Scientist: The target is subunit IIB of a PTS sugar transporter from Lachnospiraceae, possibly just one domain of it. Our binder is a nanobody, and both chains are numbered sequentially.

Target: MIRLLRVDDSFLYGKKALLWINATRAKVIVLIDNGLRFDYFAQSLLTMACPPQAELVFLDVEEARAAAGQYRNSREPVLMVAGSFSQLLGLSPSLEGVVRVNVGSVRESSSDELQALKKLREQDMEFEICDLPEDVPVRLE

Starting nanobody: EVQLVESGGGLVQTGDSLRLSCAASGSTSSILASAWFRQAPGKQRELVARVDKEGSTNYADFAKVRFTISRDTAKQTVYLQMSSLRPEDTAVYYCAVFASRRSYWGQGTQVTVSS

Modelled complex:
């Protein structure tokens, strides 16, 4: 099952990774980004920062769409992180229905990103800004 | 948005020390980790050392004793202090950072160690 769906342009690096993995009890972490999928330096950094109880999986958007059913139906808790709203929008047809989305770091404010967020909200996705698990969530209006 | 410029390379003799610098500009607040890589002629690019935003470091085995990576956040600069240089350290040294979903690479600086 998908325990958390998150948008974060730092994915899950450093202390943030440990805190979110512990909060979700995730065994599988799926990082979804068309650029990250082929950036082996970045993958190495993220893998080394990942606690040993969890496995990182790097997918592009199309691969994530194809695999979404497997993760949704998984017995193990799954944490999904998209690198941007545009990446999440490309995945959203496979997520079925209303999904609460956690928002971390998103530094890009291009018109494409704002448009992607608007389209996701039109699909009844609810967004909460919450960088760390202990933060008080702020609803994104 | 991150640009990297390496400097400090050159021709040195066996046993010499050399300090490489990597100046970052642009969206530098998004940098999560920085690293030095090297590539000798005919060989694959290999990690030398890395440091993350929290100060954690990691070194290749050949670098653990002789090289030190450090960071000056005020200057947005990452250093590689190399000591006891050997001819096999001859390579192009590249700076890399991971920031905001992607990696950025410098153009490299040549280090040549003569006998």
């Amino acid at each position: 099952m998908i325990r958390l769906l998150r948008v974060d342009d730092s994915f899950l690096y450093g202390k943030k990774a440990l805190l979110w993995i512990n909060a979700t009890r995730a065994k599988v972490i799926v990082l979804i980004d068309n650029g990250l999928r082929f950036d082996y330096f970045a993958q190495s950094l993220l893998t080394m920062a990942c606690p040993p109880q969890a496995e990182l999986v790097f997918l592009d958007v199309e691969e994530a769409r194809a695999a979404a059913g497997q993760y949704r139906n998984s017995r193990e808790p799954v944490l999904m992180v998209a690198g941007s709203f545009s990446q999440l929008l490309g995945l959203s047809p496979s997520l079925e229905g209303v999904v609460r989305v956690n928002v971390g770091s998103v530094r890009e404010s291009s018109s494409d990103e704002l448009q992607a967020l608007k389209k996701l909200r039109e699909q009844d996705m609810e967004f909460e800004i919450c960088d760390l698990p202990e933060d008080v969530p702020v609803r994104l209006e | 948005e991150v640009q990297l410029v390496e400097s400090g390379g050159g021709l040195v003799q066996t046993g010499d020390s050399l300090r490489l610098s990597c100046a970052a500009s642009g969206s530098t607040s998004s940098i999560l980790a920085s690293a030095w890589f090297r590539q000798a002629p005919g060989k694959q690019r290999e990690l030398v050392a890395r440091v993350d935003k929290e100060g954690s470091t990691n070194y290749a085995d050949f670098a653990k004793v002789r090289f030190t990576i450090s960071r000056d956040t005020a200057k947005q600069t990452v250093y590689l202090q190399m000591s006891s240089l050997r001819p096999e350290d001859t390579a192009v040294y590249y700076c890399a950072v991971f920031a905001s979903r992607r990696s950025y690479w410098g153009q490299g600086t040549q280090v040549t160690v003569s006998s």

Where is the site?

Colleague: It spans a helical stretch of the target, including Phe41, Leu45 and Met48, and nearby loops bearing Tyr13 and several charged residues. Every structure and outcome here is predicted, with no binding measured.

Scientist: What does Leu32→Ser do in the binder's CDR1?

Colleague: Leu32 rests against the target's Ser10 and Tyr13. The candidate is more likely to bind, by the model, and becomes the incumbent. Ser32 hydrogen-bonds to Tyr13 through both backbone and side chain, so a small polar residue seems to suit this loop.

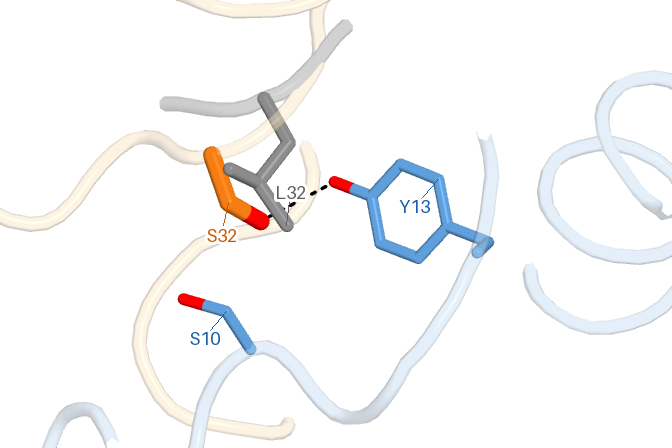
Leu32→Ser beside Ser10 and Tyr13, with the old side chain gray, the new one orange and target residues blue. The close-ups each come from a single predicted structure, whose polar contacts are dashed; the discussion ignores those that don't recur across predictions.

Scientist: And Arg50→Lys, Asp52→Asn and Ser100→Thr together?

Colleague: Arg50 lies across the target's Tyr13, Leu45, Met48 and Ala49. Asp52 grazes Tyr13, and Ser100 grazes Asp9 and Arg107. This candidate is far inferior by the score, with no reliable binding position. Lysine may not replace arginine's broad, flat tip, though any of the three could be responsible.

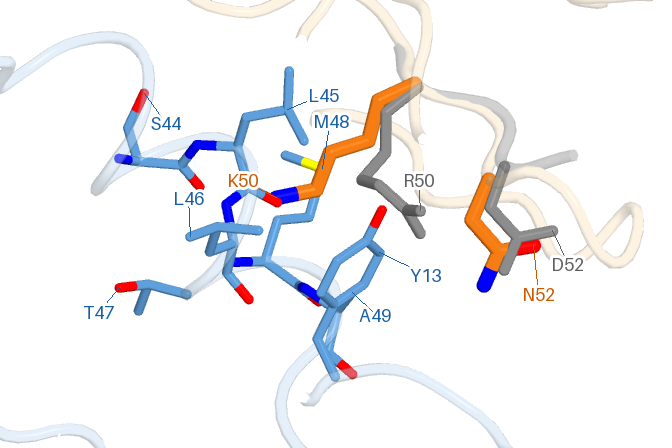
Arg50→Lys and Asp52→Asn laid onto the earlier pose, near target Tyr13, Leu45, Met48 and Ala49.

Scientist: What about Ala33→Leu, Ser100→Phe and Ser103→Leu?

Colleague: Ala33 touches the target's Tyr13, Ser100 brushes Asp9 and Arg107, and Ser103 in CDR3 hydrogen-bonds to Asp39. By the score the trio is superior, giving a new incumbent. Leu33 reaches Tyr13, Leu45 and Ala49, Phe100 meets Arg107, and Leu103 covers Phe41 and Ala42. Extra nonpolar contact plausibly outweighs the hydrogen bonds lost at Ser103 and Ser32, but the credit is shared.

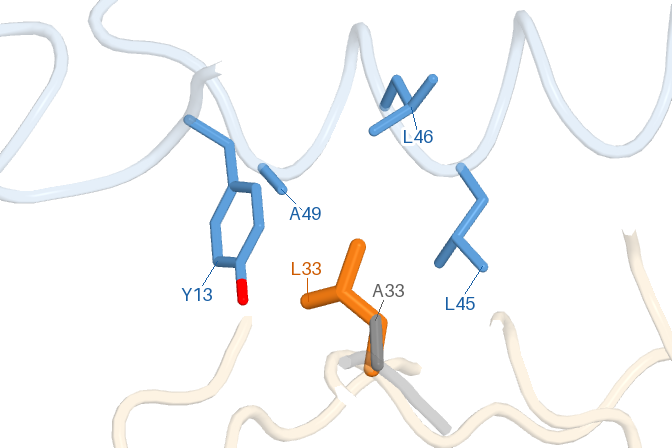
Ala33→Leu with target Tyr13, Leu45, Leu46 and Ala49.

Scientist: How do Asn58→Tyr and Arg101→Tyr fare?

Colleague: Asn58 touches the target's Met48. Arg101 forms a salt bridge with Asp33 and a backbone hydrogen bond with Asp9, and contacts Phe11, Gly83 and Ser84. The model finds the candidate much less likely to bind. The nanobody docks differently, with Tyr58 bonding to Arg65 and Tyr101 at Val28 and Tyr71, perhaps because the salt bridge is gone.

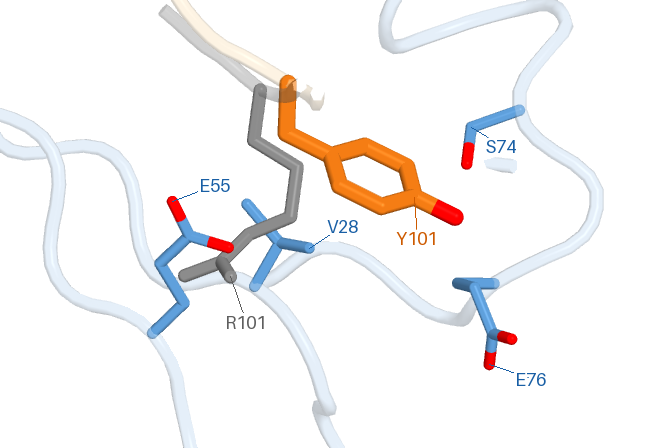
Arg101→Tyr, with the old binder laid onto the new pose, near target Val28 and Glu76.

Scientist: Suppose we take Leu33→Tyr with Phe98→Ile.

Colleague: Leu33 sits against the target's Tyr13, Leu45 and Ala49, and Phe98 in CDR3 against Phe11 and Ala42. The result is far inferior by the score, and the model cannot place it with confidence. Tyrosine may crowd its spot, or isoleucine may underfill the ring's space.

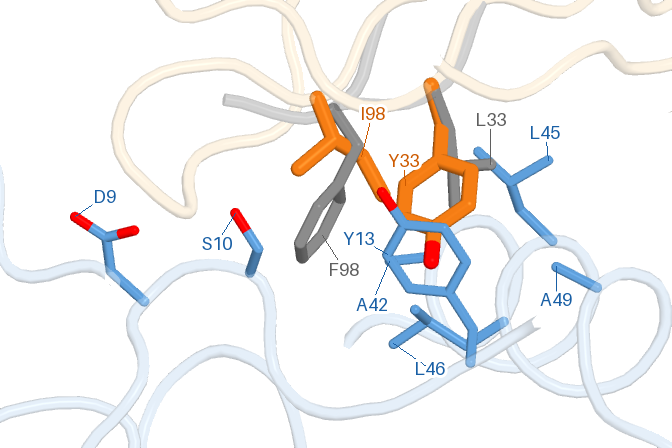
Leu33→Tyr and Phe98→Ile laid onto the earlier pose, near target Tyr13, Ala42 and Leu45.

Scientist: And Arg101→Tyr alone?

Colleague: That removes the arginine lying between the target's Asp9 and Asp33. Binding is much less likely, by the model. Tyr101 again ends up at Val28 and Tyr71 in a different pose, so this mutation suffices to dislodge the nanobody. A positive charge among those acidic residues probably anchors CDR3.

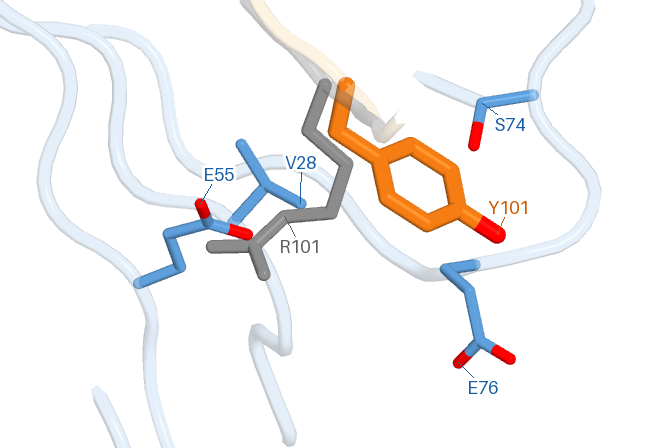
Arg101→Tyr alone, with the old binder laid onto the new pose, near target Val28 and Glu76.

Scientist: What happens with Glu54→Thr and Phe98→Lys?

Colleague: Glu54 in CDR2 just brushes the target's Lys15, while Phe98 contacts Phe11 and Ala42. By the score this pair is far inferior, and no dependable pose emerges. Burying a charge against nonpolar residues is the likelier cause, though it isn't isolated.

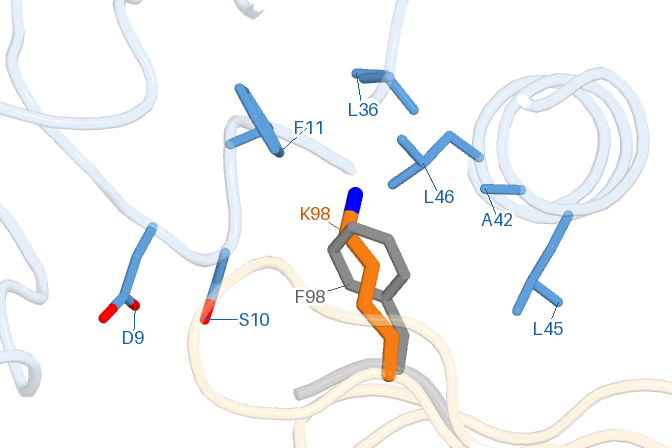
Phe98→Lys laid onto the earlier pose, near target Phe11, Ala42 and Leu45.

Scientist: Tyr59→Leu with Leu103→Trp?

Colleague: Tyr59 has only marginal contact with the target's Met48, and Leu103 covers Phe41 and Ala42. The candidate is much less likely to bind, by the model, and its placement is uncertain. Tryptophan may be too bulky there, or Tyr59 may help support CDR2.

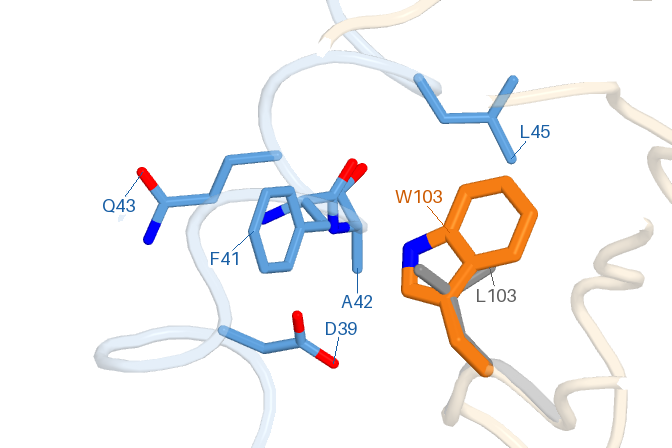
Leu103→Trp laid onto the earlier pose, near target Asp39, Phe41 and Ala42.

Scientist: What about Ser34→Ala in CDR1?

Colleague: Ser34 has no stable contact with the target. The mutation is far inferior by the score. Ala34 makes none either, but the binder's Arg50 loses Met48, and Arg101 loses Phe11 and Ser84. Direct contacts at position 34 don't explain this, so the hydroxyl may help shape the nanobody's loops.

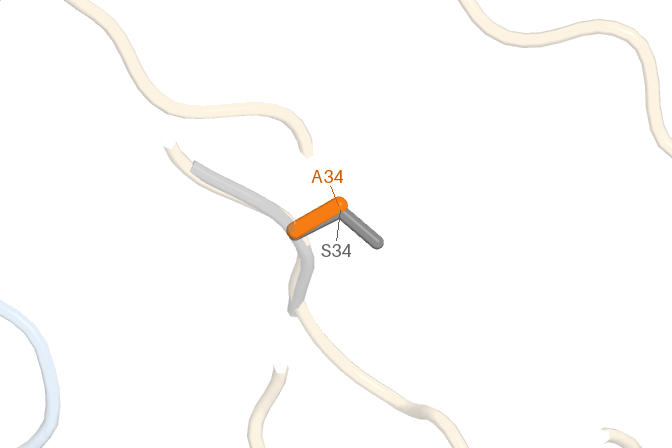
Ser34→Ala, with the old binder laid onto the new pose and no target residue close enough to draw.

Scientist: How about Leu33→Ala, Asn58→Asp and Phe100→Pro?

Colleague: The old residues touch, respectively, the target's Tyr13, Leu45 and Ala49; its Met48; and its Arg107. The score is about level, and the incumbent stays. Ala33 gives up most of its contact, Asp58 keeps Met48, Pro100 meets Asp9 and Arg107, and Ser32 regains a hydrogen bond to Tyr13. Gains and losses may cancel.

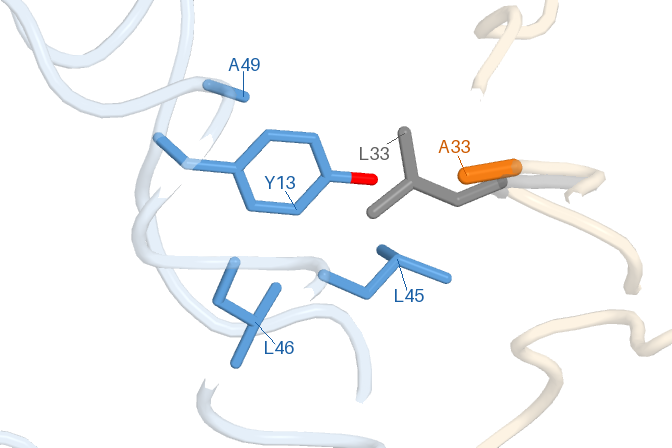
Leu33→Ala with target Tyr13, Leu45 and Ala49.

Scientist: And Glu54→Asp with Ser56→Asp in CDR2?

Colleague: Glu54 grazes the target's Lys15, and Ser56 makes no lasting contact. The model rates this candidate more likely to bind, so it takes over as incumbent. Asp56 now grazes Lys15 in place of residue 54, and the binder's Asp52 settles against Tyr13. Extra negative charge near the lysine may help, though such light contacts explain little.

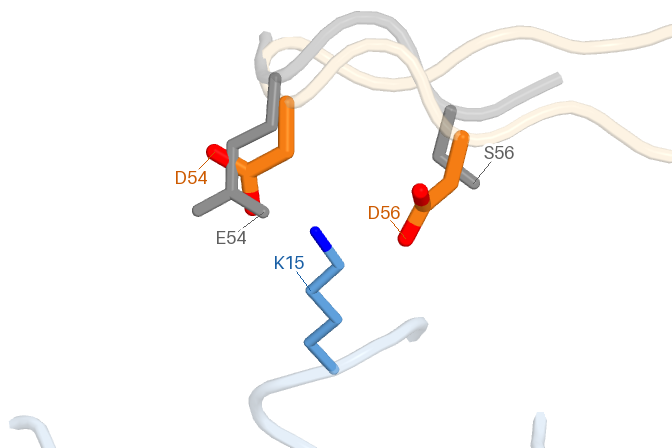
Ser56→Asp and Glu54→Asp near target Lys15.

Scientist: What do Ser32→Leu, Phe100→Gly and Leu103→Thr do?

Colleague: Ser32 contacts the target's Tyr13 and keeps its backbone hydrogen bond. Phe100 has no steady partner in this incumbent, and Leu103 covers Phe41 and Ala42. The combination is far inferior by the score. Leu32 shifts to Ser10, Gly100 finds no partner, and Thr103 bonds to Asp39. Losing both the hold on Tyr13 and nonpolar cover probably hurts, and glycine may loosen CDR3.

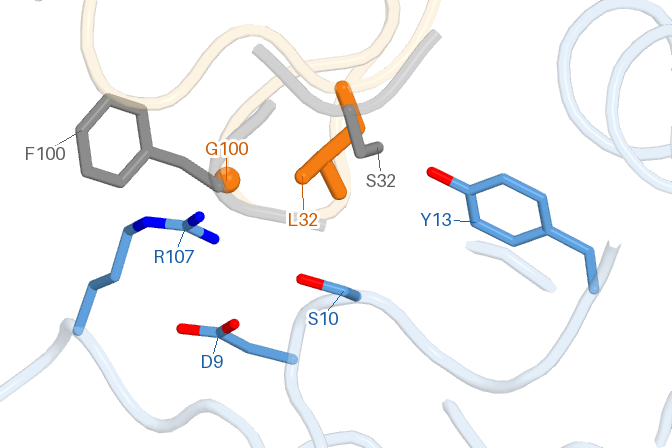
Ser32→Leu and Phe100→Gly near target Asp9, Ser10, Tyr13 and Arg107.

Scientist: And Leu103→Arg by itself?

Colleague: That replaces the leucine on the target's Phe41 and Ala42. By the model, binding becomes much less likely, with no trustworthy pose. Although Asp39 is nearby, a long, charged side chain seems a poor fit for this nonpolar spot.

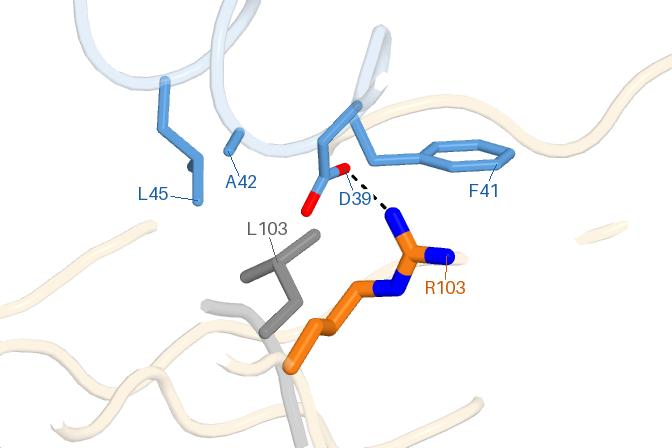
Leu103→Arg laid onto the earlier pose, near target Asp39, Phe41 and Ala42.

Scientist: What about Ser32→Met, Asp52→Glu and Asn58→Tyr?

Colleague: Ser32 and Asp52 both contact the target's Tyr13, and Asn58 touches Met48. This set is far inferior by the score. Met32 moves to Ser10, Glu52 only skims Tyr13, Gly14 and Ala49, and Tyr58 stays on Met48. The longer side chains at 32 and 52 may spoil the fit around Tyr13.

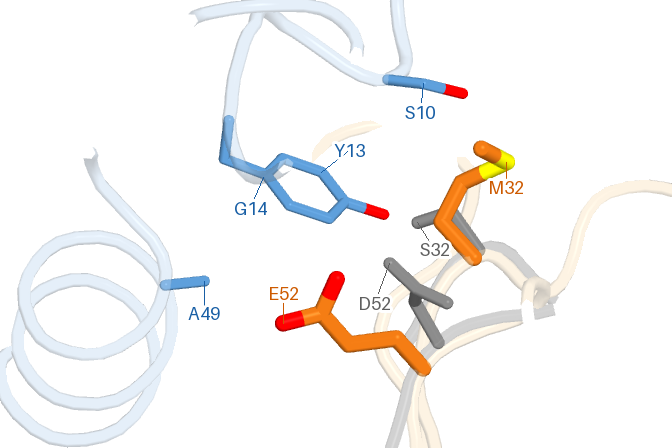
Ser32→Met and Asp52→Glu near target Ser10, Tyr13, Gly14 and Ala49.

Scientist: And Ser32→Ala, Asp52→Thr and Asn58→Leu?

Colleague: The same residues change, two at the target's Tyr13 and one at Met48. The candidate is less likely to bind, by the model, though the drop is smaller. All three keep their partners, but the backbone hydrogen bond to Tyr13 disappears, as does the binder's Arg101 salt bridge to Glu108. Small residues may preserve the packing while missing those polar links.

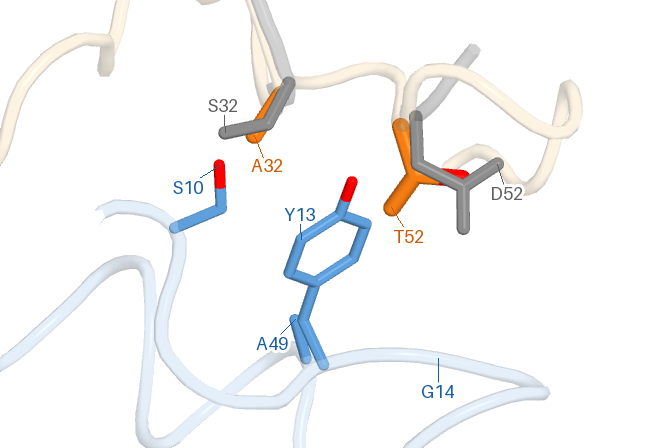
Ser32→Ala and Asp52→Thr near target Ser10, Tyr13, Gly14 and Ala49.

Scientist: Which design is best overall?

Colleague: The incumbent carrying Leu32→Ser, Ala33→Leu, Glu54→Asp, Ser56→Asp, Ser100→Phe and Ser103→Leu. It is far superior to the start by the score, with a confidently predicted interface.

Final nanobody: EVQLVESGGGLVQTGDSLRLSCAASGSTSSISLSAWFRQAPGKQRELVARVDKDGDTNYADFAKVRFTISRDTAKQTVYLQMSSLRPEDTAVYYCAVFAFRRLYWGQGTQVTVSS

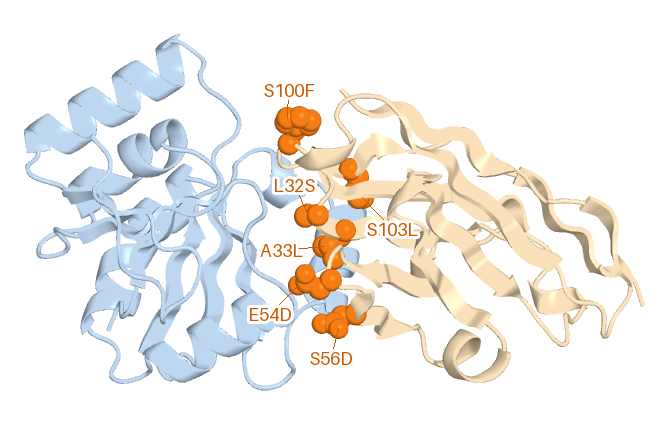
The final complex, with the target pale blue, the binder pale orange and side chains that differ from the start as orange spheres.

Scientist: So what does this target want from a binder?

Colleague: The predictions favor nonpolar cover for its helical face. The binder supplies Leu103 and Phe98 around Ala42, framework Phe37 and Trp105 on Phe41, and Leu47 and Arg50 across Leu45 and Met48. They also favor Arg101 at the target's Asp33 and Glu108, small polar residues at binder positions 32 and 52 beside Tyr13, and perhaps acidic ones near Lys15. Binder positions 33, 58 and 100 allow some variation.

Avoid tyrosine at 101, arginine at 103 and alanine at 34, each sharply unfavorable alone. Replacing Phe98 or Arg50, putting tryptophan at 103 and lengthening 32 or 52 also look risky, though that evidence comes from combined mutations.